A glutamate on the helical face of the target offers a binder two kinds of hold: its charged tip can pair with a basic side chain, and its stem gives hydrophobic groups something to lean on. The target is a bacterial ParD family antitoxin from a type II toxin-antitoxin system, and the binder is a nanobody of 121 residues.

Target sequence: MISNLSDEKIQILIDRIDALVEKVTNGDYTDEARERLLSMLAAIREIATDNLAQDNPAQLDLDALFENLN

Starting binder: QVQLVESGGGLVQAGGSLRLSCAASGFLFGVWRMEWYRQAPGKEREGVAAITVAGHGTRYADSVKGRFTISRDNAKNTVYLQMNSLKPEDTAVYYCNVQPVLPIYAGENYWGQGTQVTVSA

Computed backbone of the complex, before any changes:
Amino acid sequence: MISNLSDEKIQILIDRIDALVEKVTNGDYTDEARERLLSMLAAIREIATDNLAQDNPAQLDLDALFENLN
Amino acid sequence: QVQLVESGGGLVQAGGSLRLSCAASGFLFGVWRMEWYRQAPGKEREGVAAITVAGHGTRYADSVKGRFTISRDNAKNTVYLQMNSLKPEDTAVYYCNVQPVLPIYAGENYWGQGTQVTVSA
């Protein structure tokens, strides 16, 4: 659905998520709070990378993994 | 120490059902994509099913669609594979595997030891 012009916005989101992941990983949180925050960031990042892979399949190729070919 | 332990395999007649479990420990289960693979004798390992971090997205190999269901319970650190309408062609060792979604874990790849599923005619 998203055009190639939107890929730049998706990449900005991914970069911001990665910065937040680093901050959460190094932050002073309980183990439970850190896990909850990282799980949410991972879920959002997975959605973002899935949308990018629709326009760039070499980055995320789950169908190839399921075909057990590489 | 990271561990993935598969269970629930066994001998079953064609048309039967089995439920595989993969219990995980030693890592943050809720940040990994979870996958099932299988390897039959004399064949290459193949992907069977995958489930997203939050459990909302699933994917299946064409040969198992409609018969197998992957699910996860993040509170129990466990992934399941419900296998229905089993065929002799499903005979294989089944492995669970985790895939990183976050780049801080890039290059990490963990496998279980596998559980044997044998489907007799």

All structures and outcomes here are computed, and no experiment backs them. Numbering runs sequentially along each chain rather than following an antibody scheme.

That glutamate is the target's E46. At the start it forms a salt bridge with the binder's R33 and touches T52, V53 and V101. The binder's CDR1 loop lies along target E35, L38, S39 and A42, while CDR3 reaches across to D18, V21 and R45. Each trial alters the incumbent, the best design so far, and its swaps carry forward only if they improve on it.

## Trial 1: position 105

The variant with Y to F at position 105, in CDR3, is predicted to bind no differently from the incumbent. Neither ring touches the target steadily, so the hydroxyl has no evident partner to lose. The pose shifts: binder L102 gains target L38, while V53 leaves A42 and V101 loses its backbone hydrogen bond to R45.

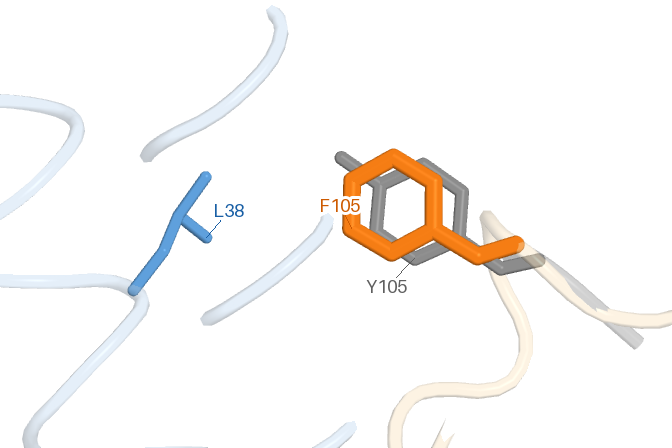
Y to F at position 105 near target L38, with the old side chain gray, the new one orange and target residues blue. The close-ups each come from a single predicted structure, whose polar contacts are dashed; a bond that most other predictions lack is treated as absent in the text.

## Trial 2: positions 101 and 102

Where V to K at position 101 and L to G at position 102 are made together, predicted affinity slips. In the incumbent, these CDR3 residues cover target V21, A42 and E46, and V101 hydrogen-bonds to R45 through the backbone. The variant has no reliable pose. Burying a charge or removing a hydrophobic side chain could each be responsible.

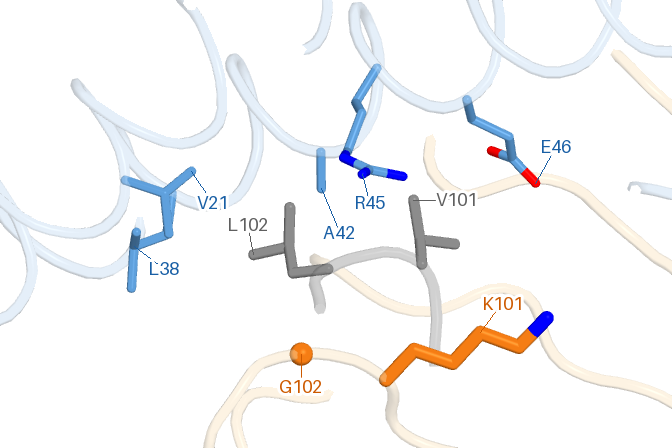
V to K at position 101 and L to G at position 102, overlaid on the incumbent's pose beside target V21, L38, A42, R45 and E46.

## Trial 3: positions 29 and 52

The annotation for F to Y at position 29 with T to I at position 52 is affinity-reducing, by prediction. F29 in CDR1 only grazes target E35, and T52 in CDR2 rests against target E46. The variant cannot be placed with confidence, so contacts do not reveal which swap does the harm.

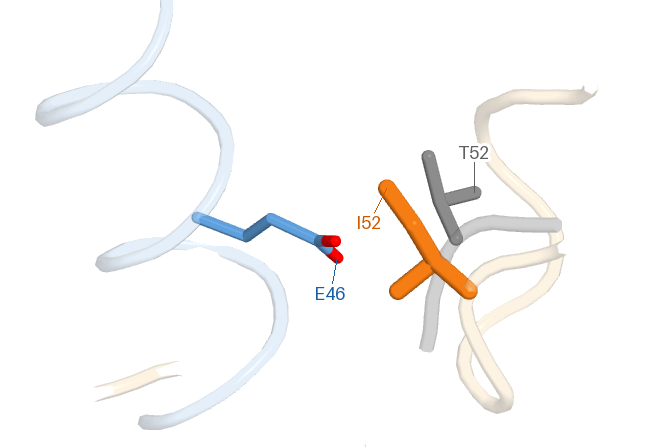
T to I at position 52, overlaid on the incumbent's pose beside target E46.

## Trial 4: position 47

With G to F at position 47, the modelled grip neither tightens nor loosens. This framework glycine just brushes target F66. The phenylalanine finds no steady partner in the shifted pose, so its added hydrophobic surface apparently goes unused.

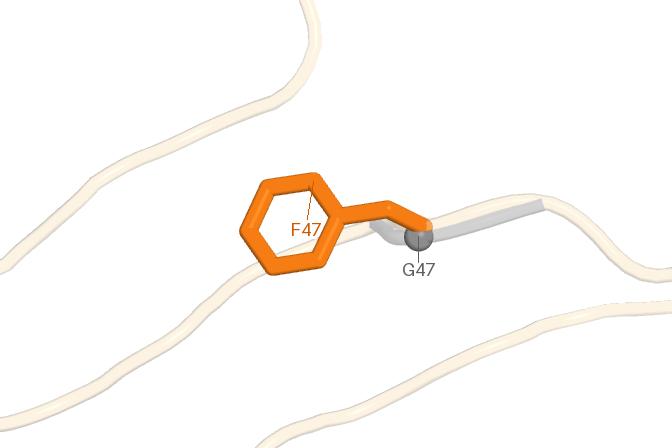
G to F at position 47, with the old binder overlaid on the new pose and no target residue near enough to draw.

## Trial 5: positions 46 and 47

The variant with E to S at position 46 and G to W at position 47 is expected to bind about as well as the incumbent. The binder's own E46, a framework residue, has no lasting target contact, and neither does serine. The pose moves, and tryptophan fails to turn the faint touch on target F66 into steady packing.

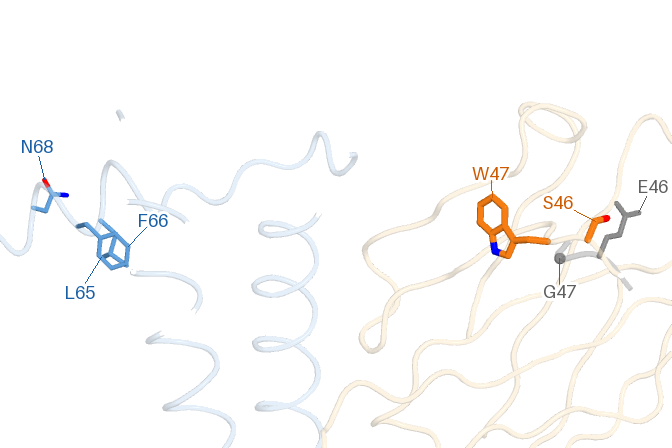
E to S at position 46 and G to W at position 47, with target L65, F66 and N68.

## Trial 6: positions 29 and 31

Where F to L at position 29 accompanies V to I at position 31, computed affinity is preserved. L29 gives up the light touch on target E35. I31 keeps valine's packing on L38 and S39 but not A42, and the shifted pose lacks the bond from binder V101 to target R45. The slightly larger branched side chain seems tolerated.

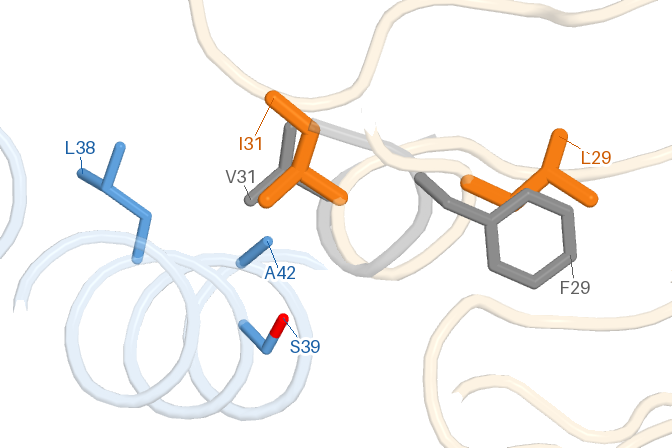
F to L at position 29 and V to I at position 31 by target L38, S39 and A42, with the old binder overlaid on the new pose.

## Trial 7: position 53

The predicted annotation for V to S at position 53, in CDR2, is affinity-neutral. Valine packs against target A42, A43 and E46. Serine gives that up, keeps the backbone hydrogen bond to E46 and adds a hydroxyl bond to it, so a polar gain may offset a hydrophobic loss. As the pose shifts, binder L102 reaches L38 and V101 loses its bond to R45.

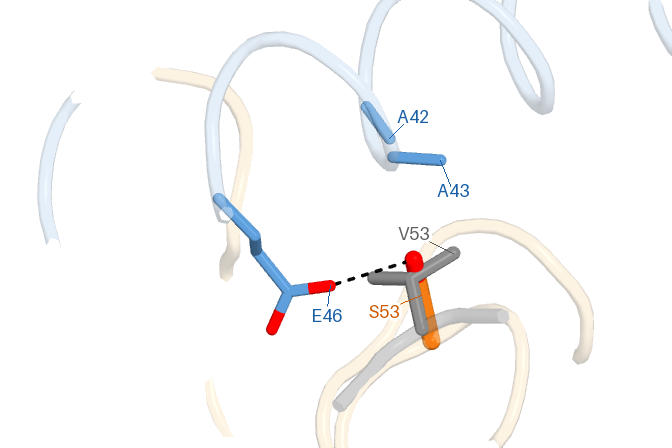
V to S at position 53 by target A42, A43 and E46, with the old binder overlaid on the new pose.

## Trial 8: position 47

After G to L at position 47, the predicted grip is much the same. The pose changes, but leucine, like the aromatic rings before it, makes no lasting contact with target F66 or its neighbours.

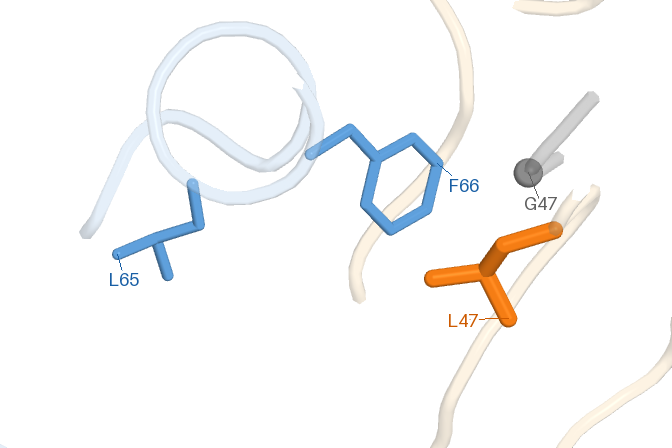
G to L at position 47, with target L65 and F66.

## Trial 9: positions 29 and 47

The variant with F to L at position 29 and G to A at position 47 is computed to match the incumbent. The faint contacts with target E35 and F66 disappear, as does packing of binder V31 on A42 and V53 on target E46. These appear to be affordable losses. The starting design remains the incumbent.

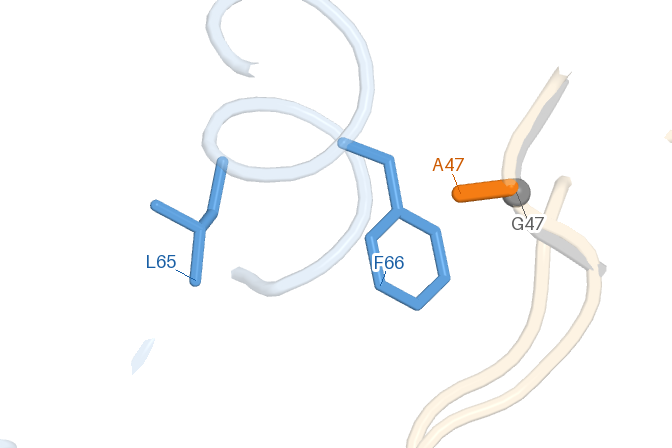
G to A at position 47, with target L65 and F66.

## Trial 10: positions 30 and 52

Where G to S at position 30 and T to P at position 52 are made, predicted affinity climbs. G30 bonds through the backbone to target S39, whereas S30 hydrogen-bonds to E35, whose carboxylate is a natural acceptor for a hydroxyl. P52 only skims target E46, where threonine packed. In the new pose, binder L102 gains L38 and V53 stops packing on E46. This trial cannot divide the credit, and both swaps enter the incumbent.

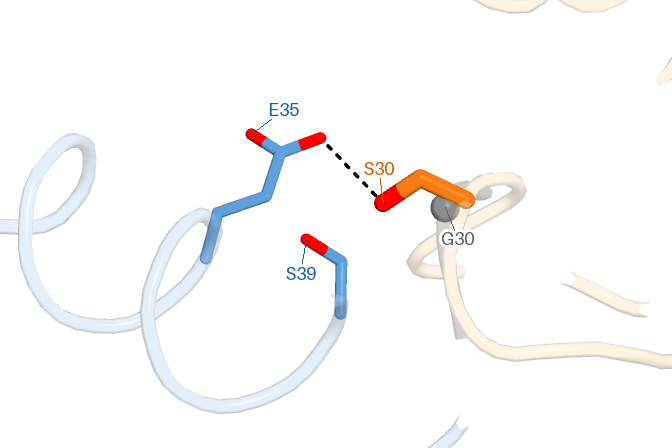
G to S at position 30, with target E35 and S39.

## Trial 11: position 30

S to G at position 30 is annotated as affinity-reducing in the prediction. The hydrogen bond to target E35 gives way to the old backbone bond to S39, and binder L102 loses L38. Because P52 stays in place, this reversal shows that the serine itself contributes, probably through E35. S30 is retained.

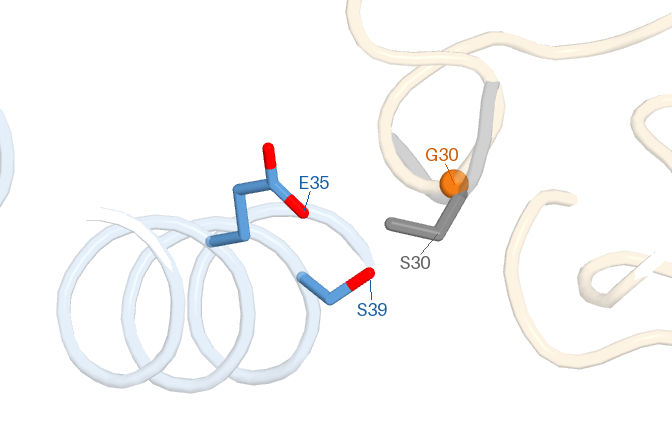
S to G at position 30, with target E35 and S39.

## Trial 12: position 28

With L to Y at position 28, in CDR1, the modelled grip tightens. Leucine touches only target E35. Tyrosine spreads over R34, E35 and L38 and hydrogen-bonds to D31, which suggests that a flat ring with a polar tip suits this stretch of helix. Binder S30 adds a backbone bond to E35 and V53 regains packing on target E46, though V101 loses its bond to R45. Y28 joins the incumbent.

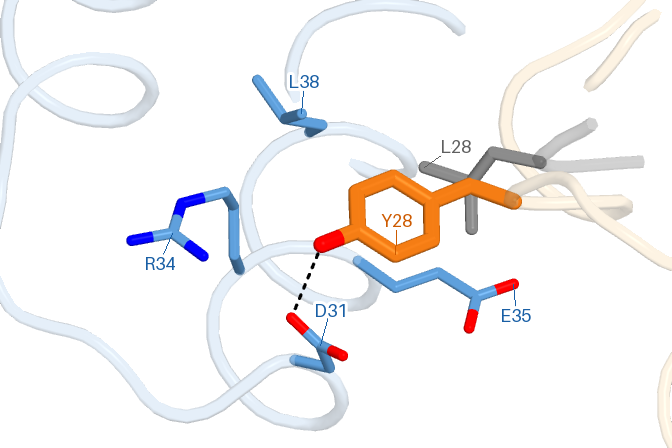
L to Y at position 28, with target D31, R34, E35 and L38.

## Trial 13: position 105

The variant with Y to W at position 105 is predicted to be a far weaker binder than the incumbent. Tyrosine now lightly touches target L38, and tryptophan packs against it, but binder Y28 loses its hydrogen bond to D31. Since Y28 also uses L38, the larger ring may crowd it. An added contact can cost more than it brings.

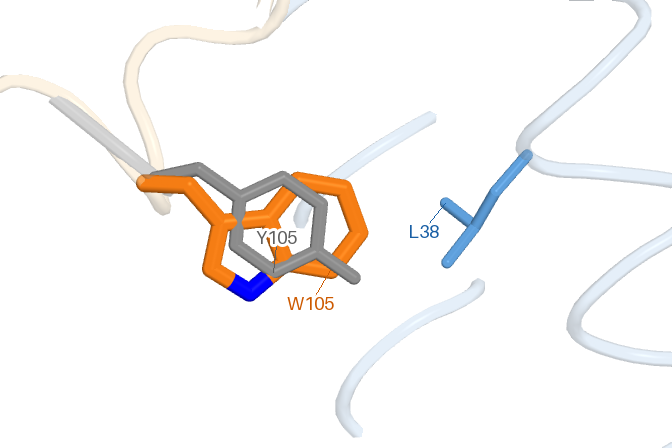
Y to W at position 105, with target L38.

## Trial 14: position 30

Where S to G at position 30 is made again, now alongside Y28, computed affinity falls steeply. Serine bonds to target E35 through both side chain and backbone, and to S39 through the backbone. Glycine keeps only the S39 bond, and binder Y28 lets go of D31. The larger penalty suggests that S30 helps hold the loop where the tyrosine needs it.

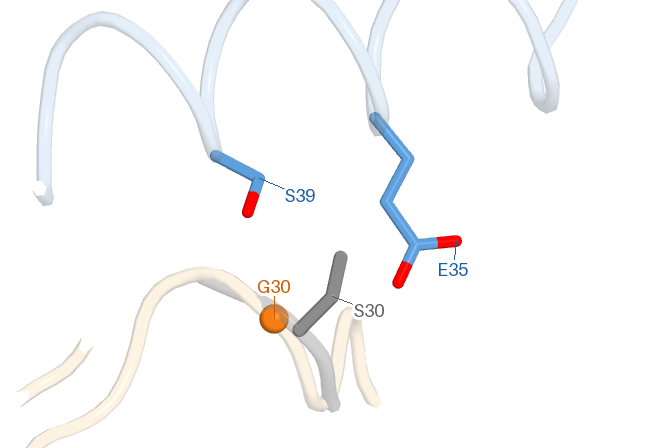
S to G at position 30, with target E35 and S39.

## Trial 15: position 103

The predicted annotation for P to K at position 103, in CDR3, is affinity-enhancing. Proline packs on target D18 and R45, while lysine packs on D18 alone, without a salt bridge. Binder V101 recovers its backbone bond to R45 and S30 gains packing on E35, while V53 loses packing on target E46. A freer backbone may help, as may a positive charge near acidic D18 and E22. K103 carries forward.

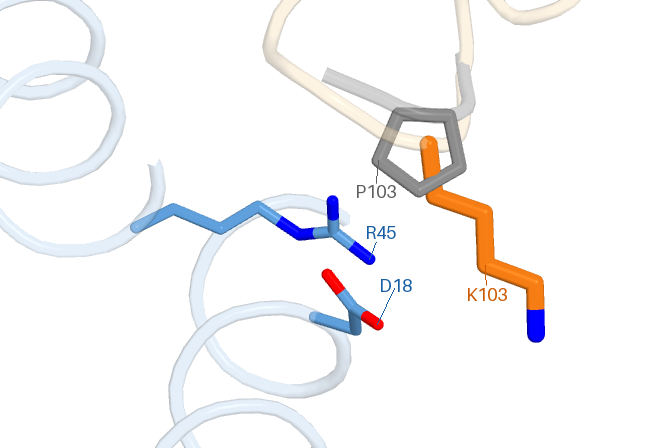
P to K at position 103, with target D18 and R45.

## Trial 16: position 103

With K to R at position 103, the expected grip neither tightens nor loosens. Arginine keeps the packing on target D18 and adds a salt bridge, but binder F29 loses a backbone hydrogen bond it has acquired to E35. Surface salt bridges compete with water and often yield little, which may apply here. Lysine stays.

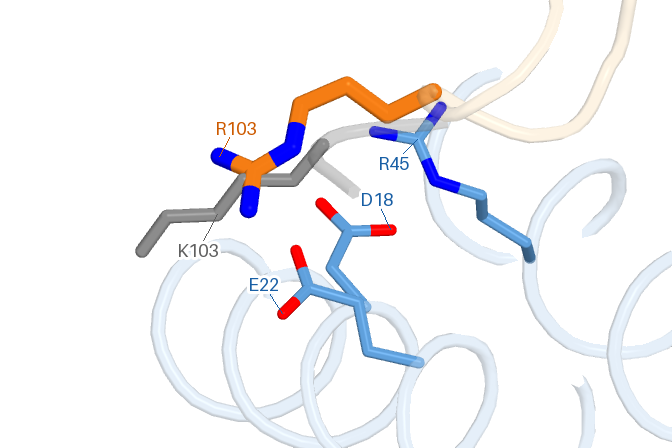
K to R at position 103, with target D18, E22 and R45.

## Trial 17: positions 102 and 103

The variant with L to I at position 102 and K to L at position 103 is modelled as a much weaker binder. In the incumbent, L102 spans target V21, L38 and A42, and K103 lies against D18. No dependable pose emerges for the variant. Isoleucine's earlier branch may fit the patch poorly, or leucine may be a poor neighbour for an aspartate; the effects are not separated.

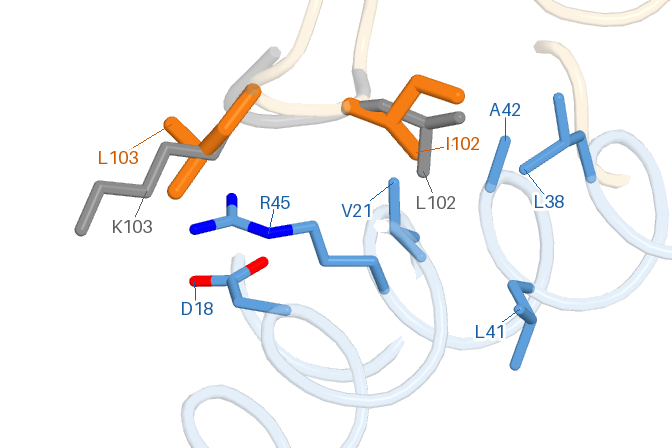
L to I at position 102 and K to L at position 103, with target D18, V21, L38, A42 and R45.

## Trial 18: position 29

Where F to M at position 29 is made, predicted affinity slips. F29's backbone bond to target E35 goes, and methionine makes no steady contact. Binder S30 loses its backbone bond and packing with E35, and Y28 its bond to D31, although V53 regains packing on target E46. The ring may support the loop's present shape, a role perhaps less important in the starting design, where leucine was tolerated.

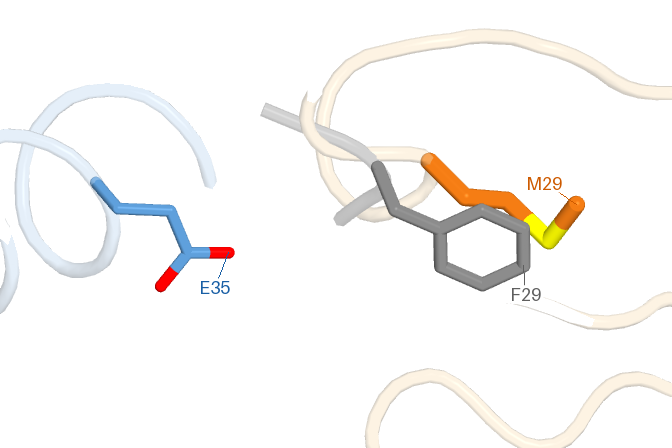
F to M at position 29, with target E35.

## The final design

The best design is the incumbent from trial 15, carrying Y28, S30, P52 and K103. It is predicted to bind far better than the start, with moderate confidence in the modelled interface.

Final binder: QVQLVESGGGLVQAGGSLRLSCAASGFYFSVWRMEWYRQAPGKEREGVAAIPVAGHGTRYADSVKGRFTISRDNAKNTVYLQMNSLKPEDTAVYYCNVQPVLKIYAGENYWGQGTQVTVSA

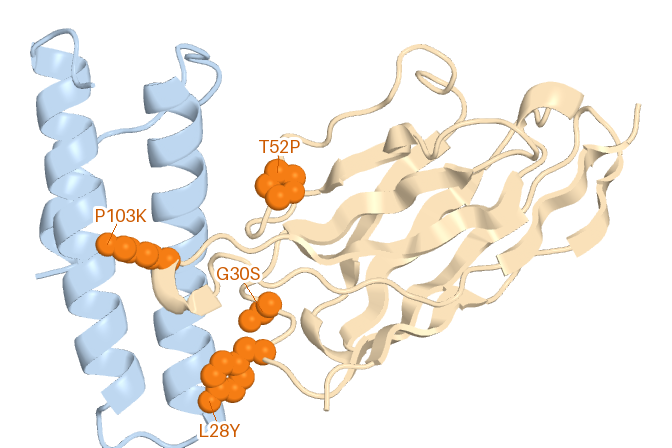
The final complex, with the target pale blue, the binder pale orange and side chains that differ from the start as orange spheres.

The predictions favor a CDR1 fitted around target E35. That means tyrosine at binder position 28 to cover R34 and L38 and reach D31, serine at 30 to bond to E35, and phenylalanine kept at 29. In CDR3, they favor retaining V101, L102 and I104 over the hydrophobic patch of target V21, L38 and A42, with lysine or arginine at 103 beside D18. Target E46 keeps its salt bridge to binder R33, and position 53 accepts valine or serine in the starting background. The separate value of P52 is unresolved, and enlarging position 47 brings no predicted gain.

The predictions argue against glycine at 30, methionine at 29 and tryptophan at 105, each of which costs Y28 its bond to D31 once that tyrosine is present. They also disfavor the paired swaps that disturb L102, and Y29 combined with I52, all of which leave the binder without a trustworthy pose.